The landmark of this site is a tryptophan on one of the target's helices, a large nonpolar ring in a neighborhood crowded with charged side chains. The target is a helix-turn-helix domain from Frankia, a fold best known for binding DNA. The binder is a nanobody, which reaches its target mainly through three loops, CDR1, CDR2 and CDR3.

Target sequence: MSDDEMLRTSELSRLIKVPVGTLRQWRHRGFGPLGFRVGGTVVYRRSEVDRWLAEQERAERERAPYCAGRASA

Starting binder sequence: QVQLVESGGGLVQAGGSLRLSCAASGFTDDIIVMRWYRQAPGKEREWVAAIYVGTGSTYYADSVKGRFTISRDNAKNTVYLQMNSLKPEDTAVYYCNVLTISPSLRFSGYWGQGTQVTVSA

Structure prediction before any mutation:
Amino acid sequence: MSDDEMLRTSELSRLIKVPVGTLRQWRHRGFGPLGFRVGGTVVYRRSEVDRWLAEQERAERERAPYCAGRASA
Amino acid sequence: QVQLVESGGGLVQAGGSLRLSCAASGFTDDIIVMRWYRQAPGKEREWVAAIYVGTGSTYYADSVKGRFTISRDNAKNTVYLQMNSLKPEDTAVYYCNVLTISPSLRFSGYWGQGTQVTVSA
């Protein structure tokens, strides 16, 4: 059986240093890692958090190519 | 000035061990996670291990679980990769990577220059 680590909003907040209120606001607006409900609780797969963080890093590099350092080979 | 300096690479025989270090300095934003990646000749760069600064949680790629250990010096922003039971397929340039978050909640990634690890049969 494949197990992915599940994070509640408070656990995600501690992991990536984003306030709980901000994470809730992001979810409301459709921004941030995709969460889903298990019963009455919102949870996030750690794999989705990793994917989303990688996307943020890539997007930041593309936003300012002249001001960003060269990507490593 | 942000700097990431890797060290500890070298040539080792299969079954041997190496300890890589990455010293992080000059960061003004909060560090979220410190990571190791590697890139073998002719292959894409791949993630190896991560340590989250706030929780101490560690994560590993399947190919290295049980053989590699990531750790961090709490007094300094230095991350280590203890590599045991090395195999020729571990041969690669190993890169340190740091992800930060600003007070305005922007994420930025930083890369070191890399250190060569060569494992001979």

Residues are numbered sequentially along each chain. Structures and outcomes alike are computed, not measured: each effect comes from comparing how well a structure prediction model rates the interface before and after a change.

The tryptophan is W52 of the target. In the starting model, the binder's F107 covers it, along with the target's L53 and Q56. Nearby, binder R35 pairs with target E57, and binder R106 with target E60. Each step below makes one or more changes to the best design so far.

### Step 1: position 52

What is the expected affinity change for the Y to D at position 52 variant, in CDR2?

Result: A large decrease is predicted.

Y52 rests on the target's L15 and hydrogen-bonds to its D50. With D52, the model finds no placement it trusts. A likely reason is that the change swaps an aromatic ring for a small negative charge, close to the target's own negative D50. Y52 stays.

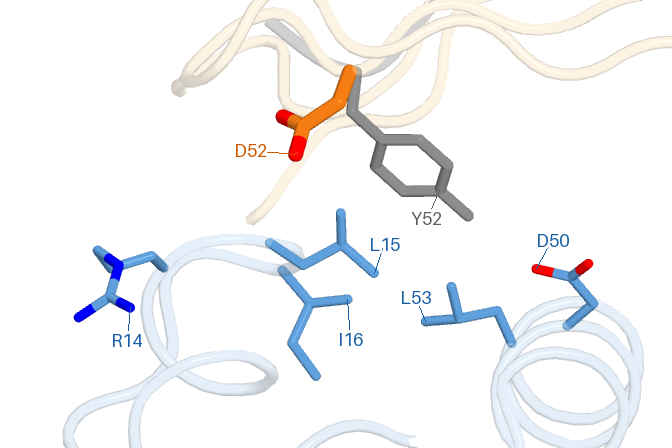
Y to D at position 52, laid onto the earlier pose, near target residues L15 and D50; old side chain gray, new one orange, target residues blue. In every panel, a dashed line is a polar contact in that particular model; some don't hold up in repeat predictions, and the text doesn't count them.

### Step 2: position 105

Would L to Y at position 105, in CDR3, hurt how this binder sticks to the target?

Result: No, it is predicted to help.

L105 lies against the target's T22 and W26. Y105 keeps both and adds V18 and P19, while the binder's I32 gains contact with K17. The larger side chain probably covers more of the target's nonpolar surface. Y105 is carried forward.

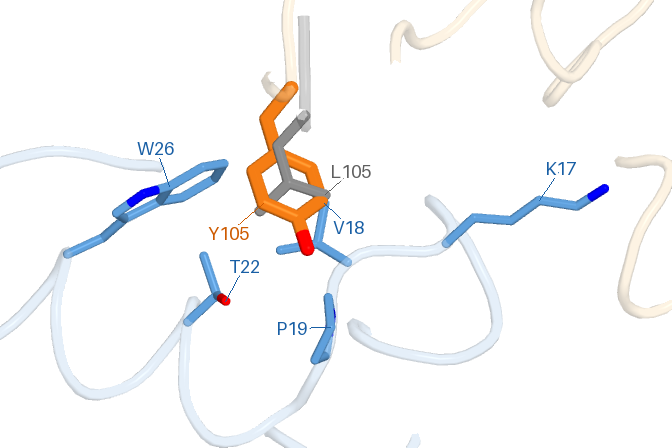
L to Y at position 105, with target residues V18, P19, T22 and W26.

### Step 3: positions 54, 109 and 110

Do G to L at position 54, G to Y at position 109 and Y to Q at position 110 together reduce the binder's affinity for the target?

Result: Yes, predicted affinity drops greatly.

G54 only grazes the target's K17, G109 only grazes E57, and Y110 has no steady contact. The combined variant has no reliable modelled pose, so the contacts cannot say which change matters. Bulk added at the two glycines may be hard to fit. None is kept.

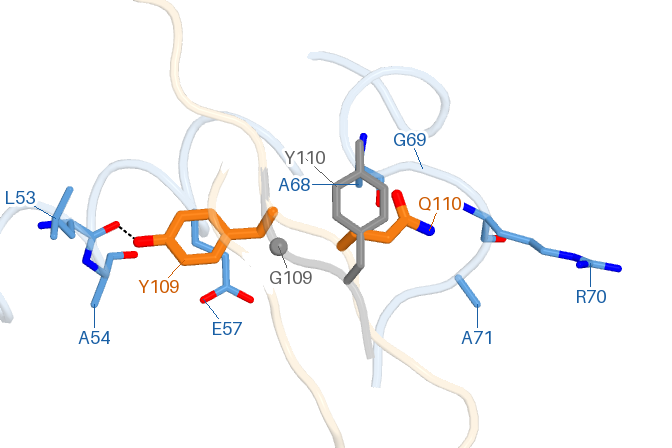
G to Y at position 109 and Y to Q at position 110, with target residues L53, E57 and R70.

### Step 4: positions 54, 105 and 107

What is the expected affinity change for the variant with G to A at position 54, Y to R at position 105 and F to L at position 107?

Result: A large decrease is predicted.

Y105 touches the target's V18, P19, T22 and W26; F107 covers W52, L53 and Q56. The model no longer settles on a pose. Two aromatic rings go at once, one replaced by a charge, which plausibly weakens the nonpolar contact, but the three effects cannot be separated. The best design so far stands.

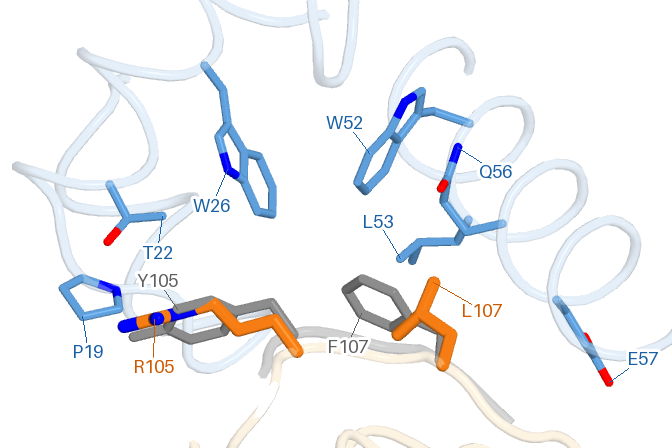
Y to R at position 105 and F to L at position 107, laid onto the earlier pose, with target residues W26, W52 and L53.

### Step 5: position 107

Would F to T at position 107 hurt how this binder sticks to the target?

Result: Yes, it is predicted to hurt badly.

This change stands alone. F107 lies over the target's W52, L53 and Q56, and with T107 no dependable pose emerges. Threonine is smaller and more polar, so it probably covers this nonpolar patch poorly. F107 stays.

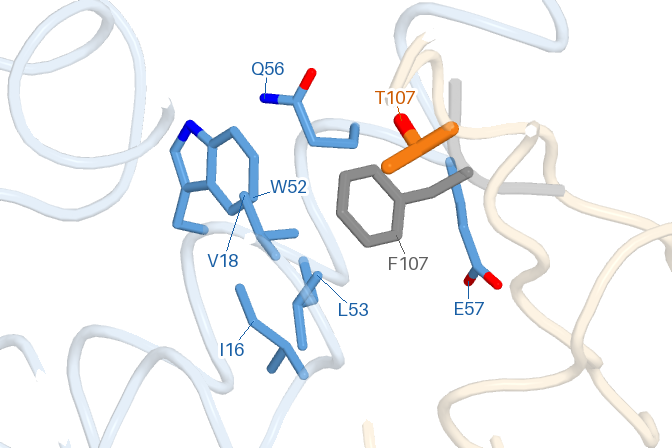
F to T at position 107, with target residues W52, L53 and Q56.

### Step 6: positions 101, 105 and 107

Do I to V at position 101, Y to F at position 105 and F to G at position 107 together reduce the binder's affinity for the target?

Result: Yes, predicted affinity falls steeply.

I101 touches the target's K17, Y105 the patch around W26, and F107 the patch around W52. The model is unsure of any pose for the trio. Glycine removes the whole side chain at 107, a likely contributor, though this step does not isolate it. All three changes are dropped.

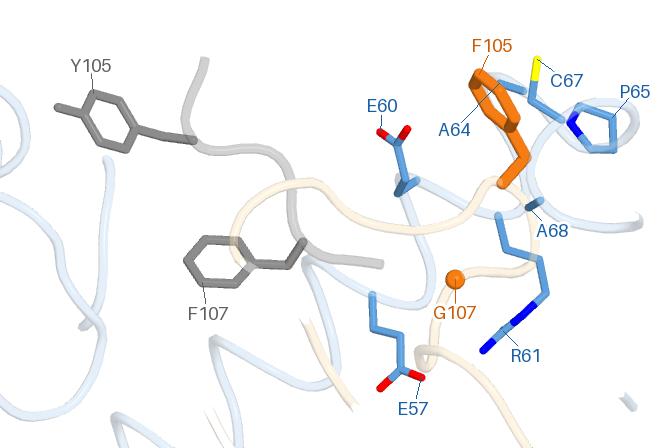
Y to F at position 105 and F to G at position 107, laid onto the earlier pose, with target residues E57, E60 and R61.

### Step 7: position 52

What is the expected affinity change for the Y to F at position 52 variant?

Result: None to speak of is predicted.

F52 keeps contact with the target's L15 and gains R46, but loses the hydrogen bond to D50. Elsewhere, the binder's I101 lets go of K17. The ring seems to matter more here than the hydroxyl. With no clear gain, Y52 remains.

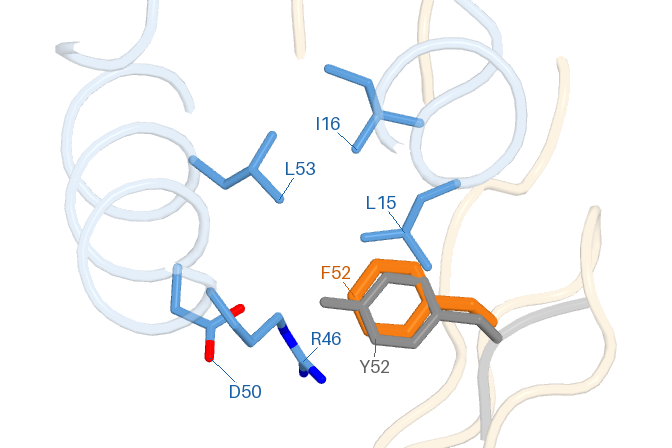
Y to F at position 52, with target residues L15, R46 and D50.

### Step 8: position 105

Would Y to G at position 105 hurt how this binder sticks to the target?

Result: Yes, a large loss is predicted.

Y105 touches V18, P19, T22 and W26 of the target. Glycine has no side chain to reach them, which probably explains why confidence in the pose is lost. Y105 stays.

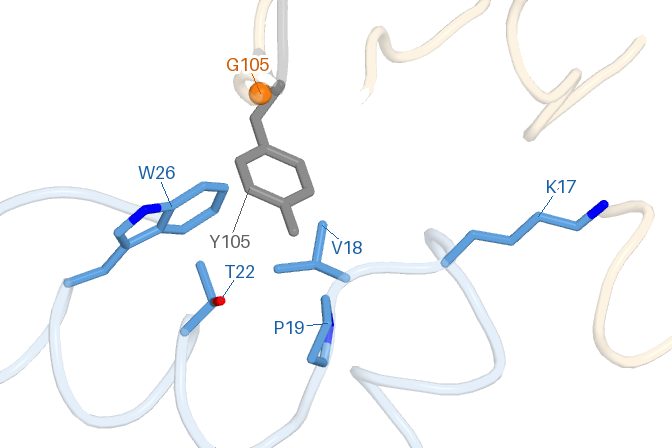
Y to G at position 105, with target residues V18, P19, T22 and W26.

### Step 9: position 107

Does F to A at position 107 reduce the binder's affinity for the target?

Result: Yes, predicted affinity drops far.

Alanine is nonpolar, like phenylalanine, but much smaller. It probably leaves the target's W52, L53 and Q56 largely uncovered, and the model offers no firm pose. F107 stays.

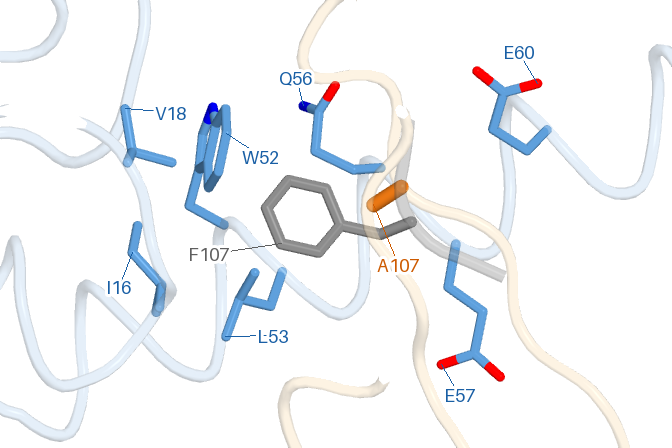
F to A at position 107, with target residues W52, L53 and Q56.

### Step 10: position 32

What is the expected affinity change for the I to V at position 32 variant, in CDR1?

Result: An increase is predicted.

I32 touches the target's I16 and K17; V32 keeps only I16. Meanwhile the binder's F107 gains I16, and Y105 loses V18. The slightly smaller side chain may let the neighboring loops resettle, but the contacts do not fully explain the gain. V32 is carried forward.

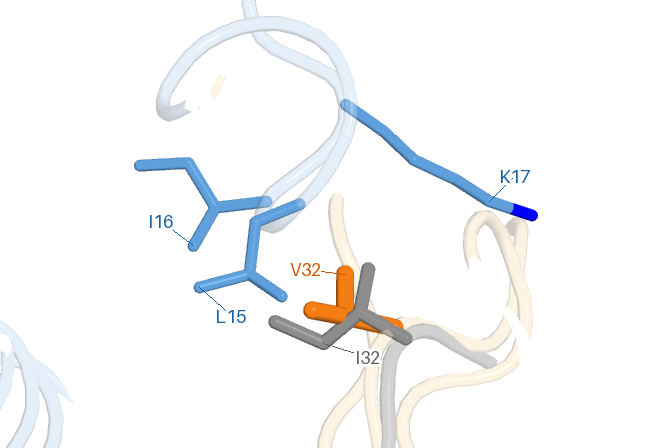
I to V at position 32, with target residues L15, I16 and K17.

### Step 11: position 52

Would Y to I at position 52 hurt how this binder sticks to the target?

Result: Yes, it is predicted to hurt severely.

Y52 touches the target's L15 and hydrogen-bonds to D50. Isoleucine is nonpolar but has no aromatic ring, and the model cannot place this variant with confidence. Losing the ring is the likely cause. Y52 stays.

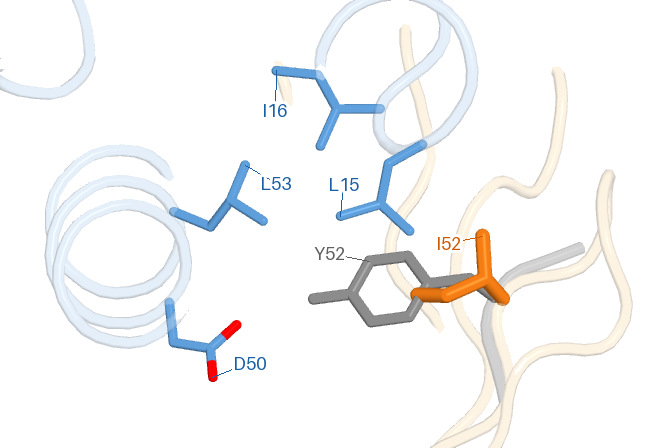
Y to I at position 52, laid onto the earlier pose, with target residues L15 and D50.

### Step 12: position 31

Does I to D at position 31, in CDR1, reduce the binder's affinity for the target?

Result: Yes, predicted affinity declines sharply.

I31 hydrogen-bonds to the target's K17 through its backbone, not its side chain. A negative charge near a lysine might look attractive, yet no trustworthy pose appears. The contacts do not explain why. I31 stays.

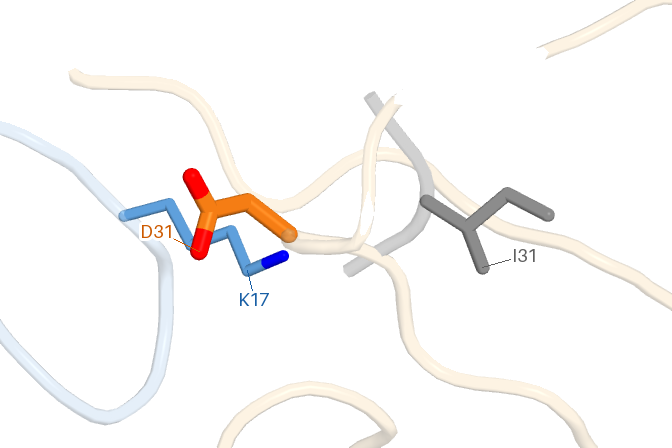
I to D at position 31, laid onto the earlier pose, with target residue K17.

### Step 13: positions 33, 103 and 109

What is the expected affinity change for the variant with V to A at position 33, P to S at position 103 and G to S at position 109?

Result: An increase is predicted.

Positions 33 and 103 have no steady target contact before or after. G109 grazes E57 and R70; S109 hydrogen-bonds to E57 and rests against it. F107 gains the target's V18, while Y52 loses its hydrogen bond to D50. Serine's polar side chain suits the charged E57, but the gain belongs to the trio. All three are carried forward.

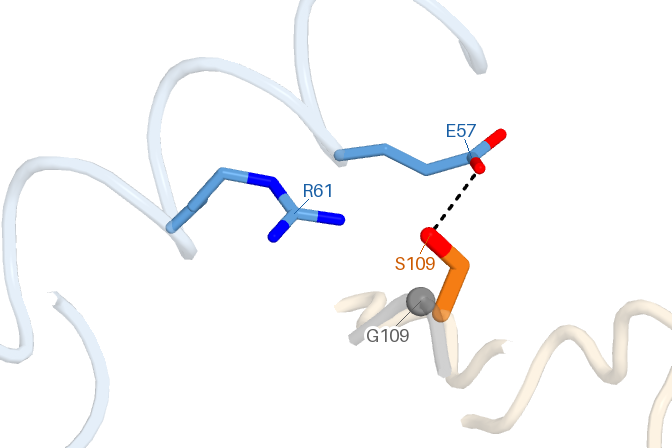
G to S at position 109, with target residues E57 and R61.

### Step 14: position 107

Would F to W at position 107 hurt how this binder sticks to the target?

Result: Yes, a large loss is predicted.

W107 keeps F107's contacts with the target's I16, V18, W52 and L53, and adds Q56. Y59 also gains a hydrogen bond to R46. However, L99 loses L53 and I101 loses K17. The bigger ring may crowd its neighbors, though contacts alone don't account for so large a drop. F107 stays.

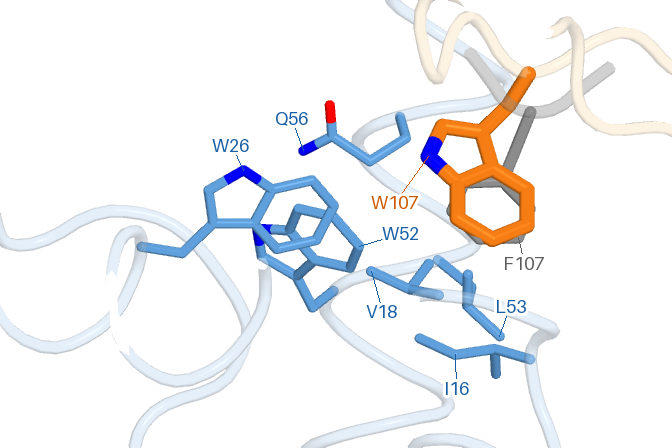
F to W at position 107, with target residues I16, V18, W52 and L53.

### Step 15: position 55

Does T to W at position 55, in CDR2, reduce the binder's affinity for the target?

Result: Yes, predicted affinity decreases.

T55 touches the target's R14 and L15. W55 keeps R14 but trades L15 for E11, and Y59 gains a hydrogen bond to R46. Swapping a nonpolar neighbor for a charged one probably suits a large ring poorly. T55 stays.

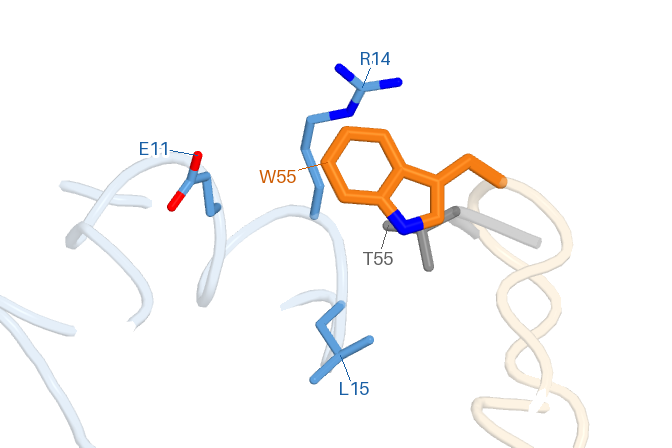
T to W at position 55, with target residues E11, R14 and L15.

### Step 16: position 105

What is the expected affinity change for the Y to F at position 105 variant?

Result: None to speak of is predicted.

Both side chains touch the target's P19, T22 and W26. The hydroxyl, the only difference between them, seems to add little. Y105 remains.

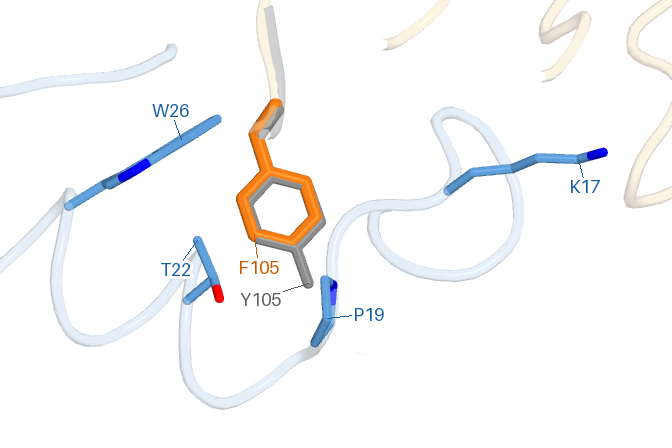
Y to F at position 105, with target residues P19, T22 and W26.

### Step 17: position 105

Would Y to L at position 105 hurt how this binder sticks to the target?

Result: No, likely no real effect is predicted.

L105 also reaches P19, T22 and W26, and the binder's V32 gains K17. Leucine was weaker than tyrosine in the starting design, but here it matches tyrosine's contacts, which may be why the difference fades. Y105 remains.

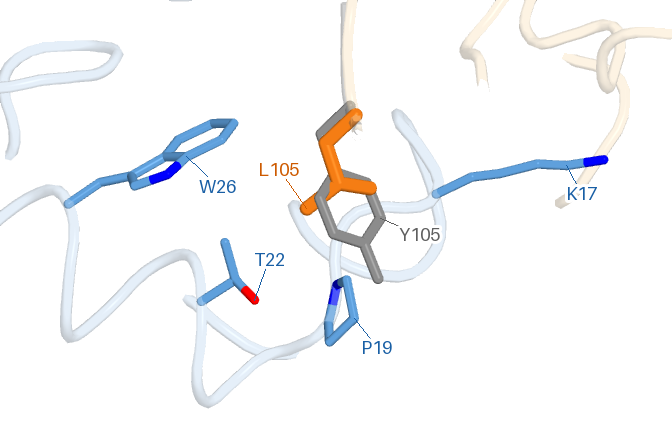
Y to L at position 105, with target residues P19, T22 and W26.

### The design that remains

The best design overall carries V32, A33, S103, Y105 and S109. It is predicted to be far better than the start, with a confident modelled interface.

Final binder sequence: QVQLVESGGGLVQAGGSLRLSCAASGFTDDIVAMRWYRQAPGKEREWVAAIYVGTGSTYYADSVKGRFTISRDNAKNTVYLQMNSLKPEDTAVYYCNVLTISSSYRFSSYWGQGTQVTVSA

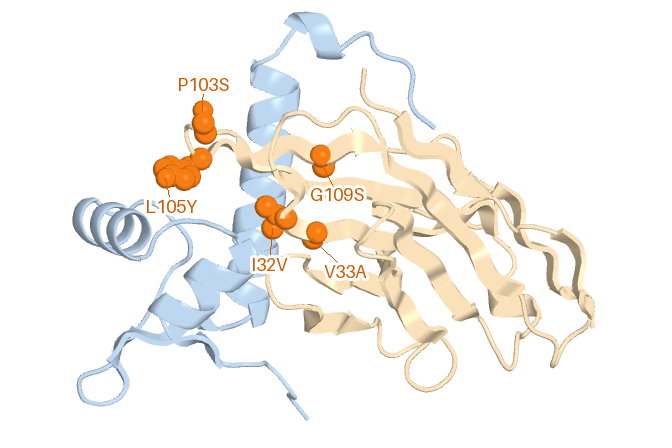
The whole final complex, target pale blue and binder pale orange, with the changed side chains as orange spheres.

### What this target wants from a binder

The predictions favor phenylalanine at 107, against the target's I16, V18, W52 and L53. Alanine, threonine and tryptophan each cost a great deal there, so both size and shape seem to matter. Position 52 wants an aromatic ring over L15: tyrosine and phenylalanine rank alike, while aspartate and isoleucine do not hold up.

Position 105 wants a sizable nonpolar or aromatic side chain against P19, T22 and W26. Tyrosine, phenylalanine and leucine are about equal in the later design; glycine is to be avoided. Arginine was tried only alongside other changes, so its own effect is unknown.

In CDR1, valine is favored over isoleucine at 32, and aspartate is best avoided at 31. At 55, threonine is favored over tryptophan. Serine at 109 looks suited to E57, but it arrived with two other changes, so its share of the gain is uncertain. Changes at 54, 101 and 110 were never tested alone.

The binder's R35 and R106 face the target's E57 and E60 with opposite charge. Neither was varied, so keeping them is sensible chemistry rather than a tested lesson.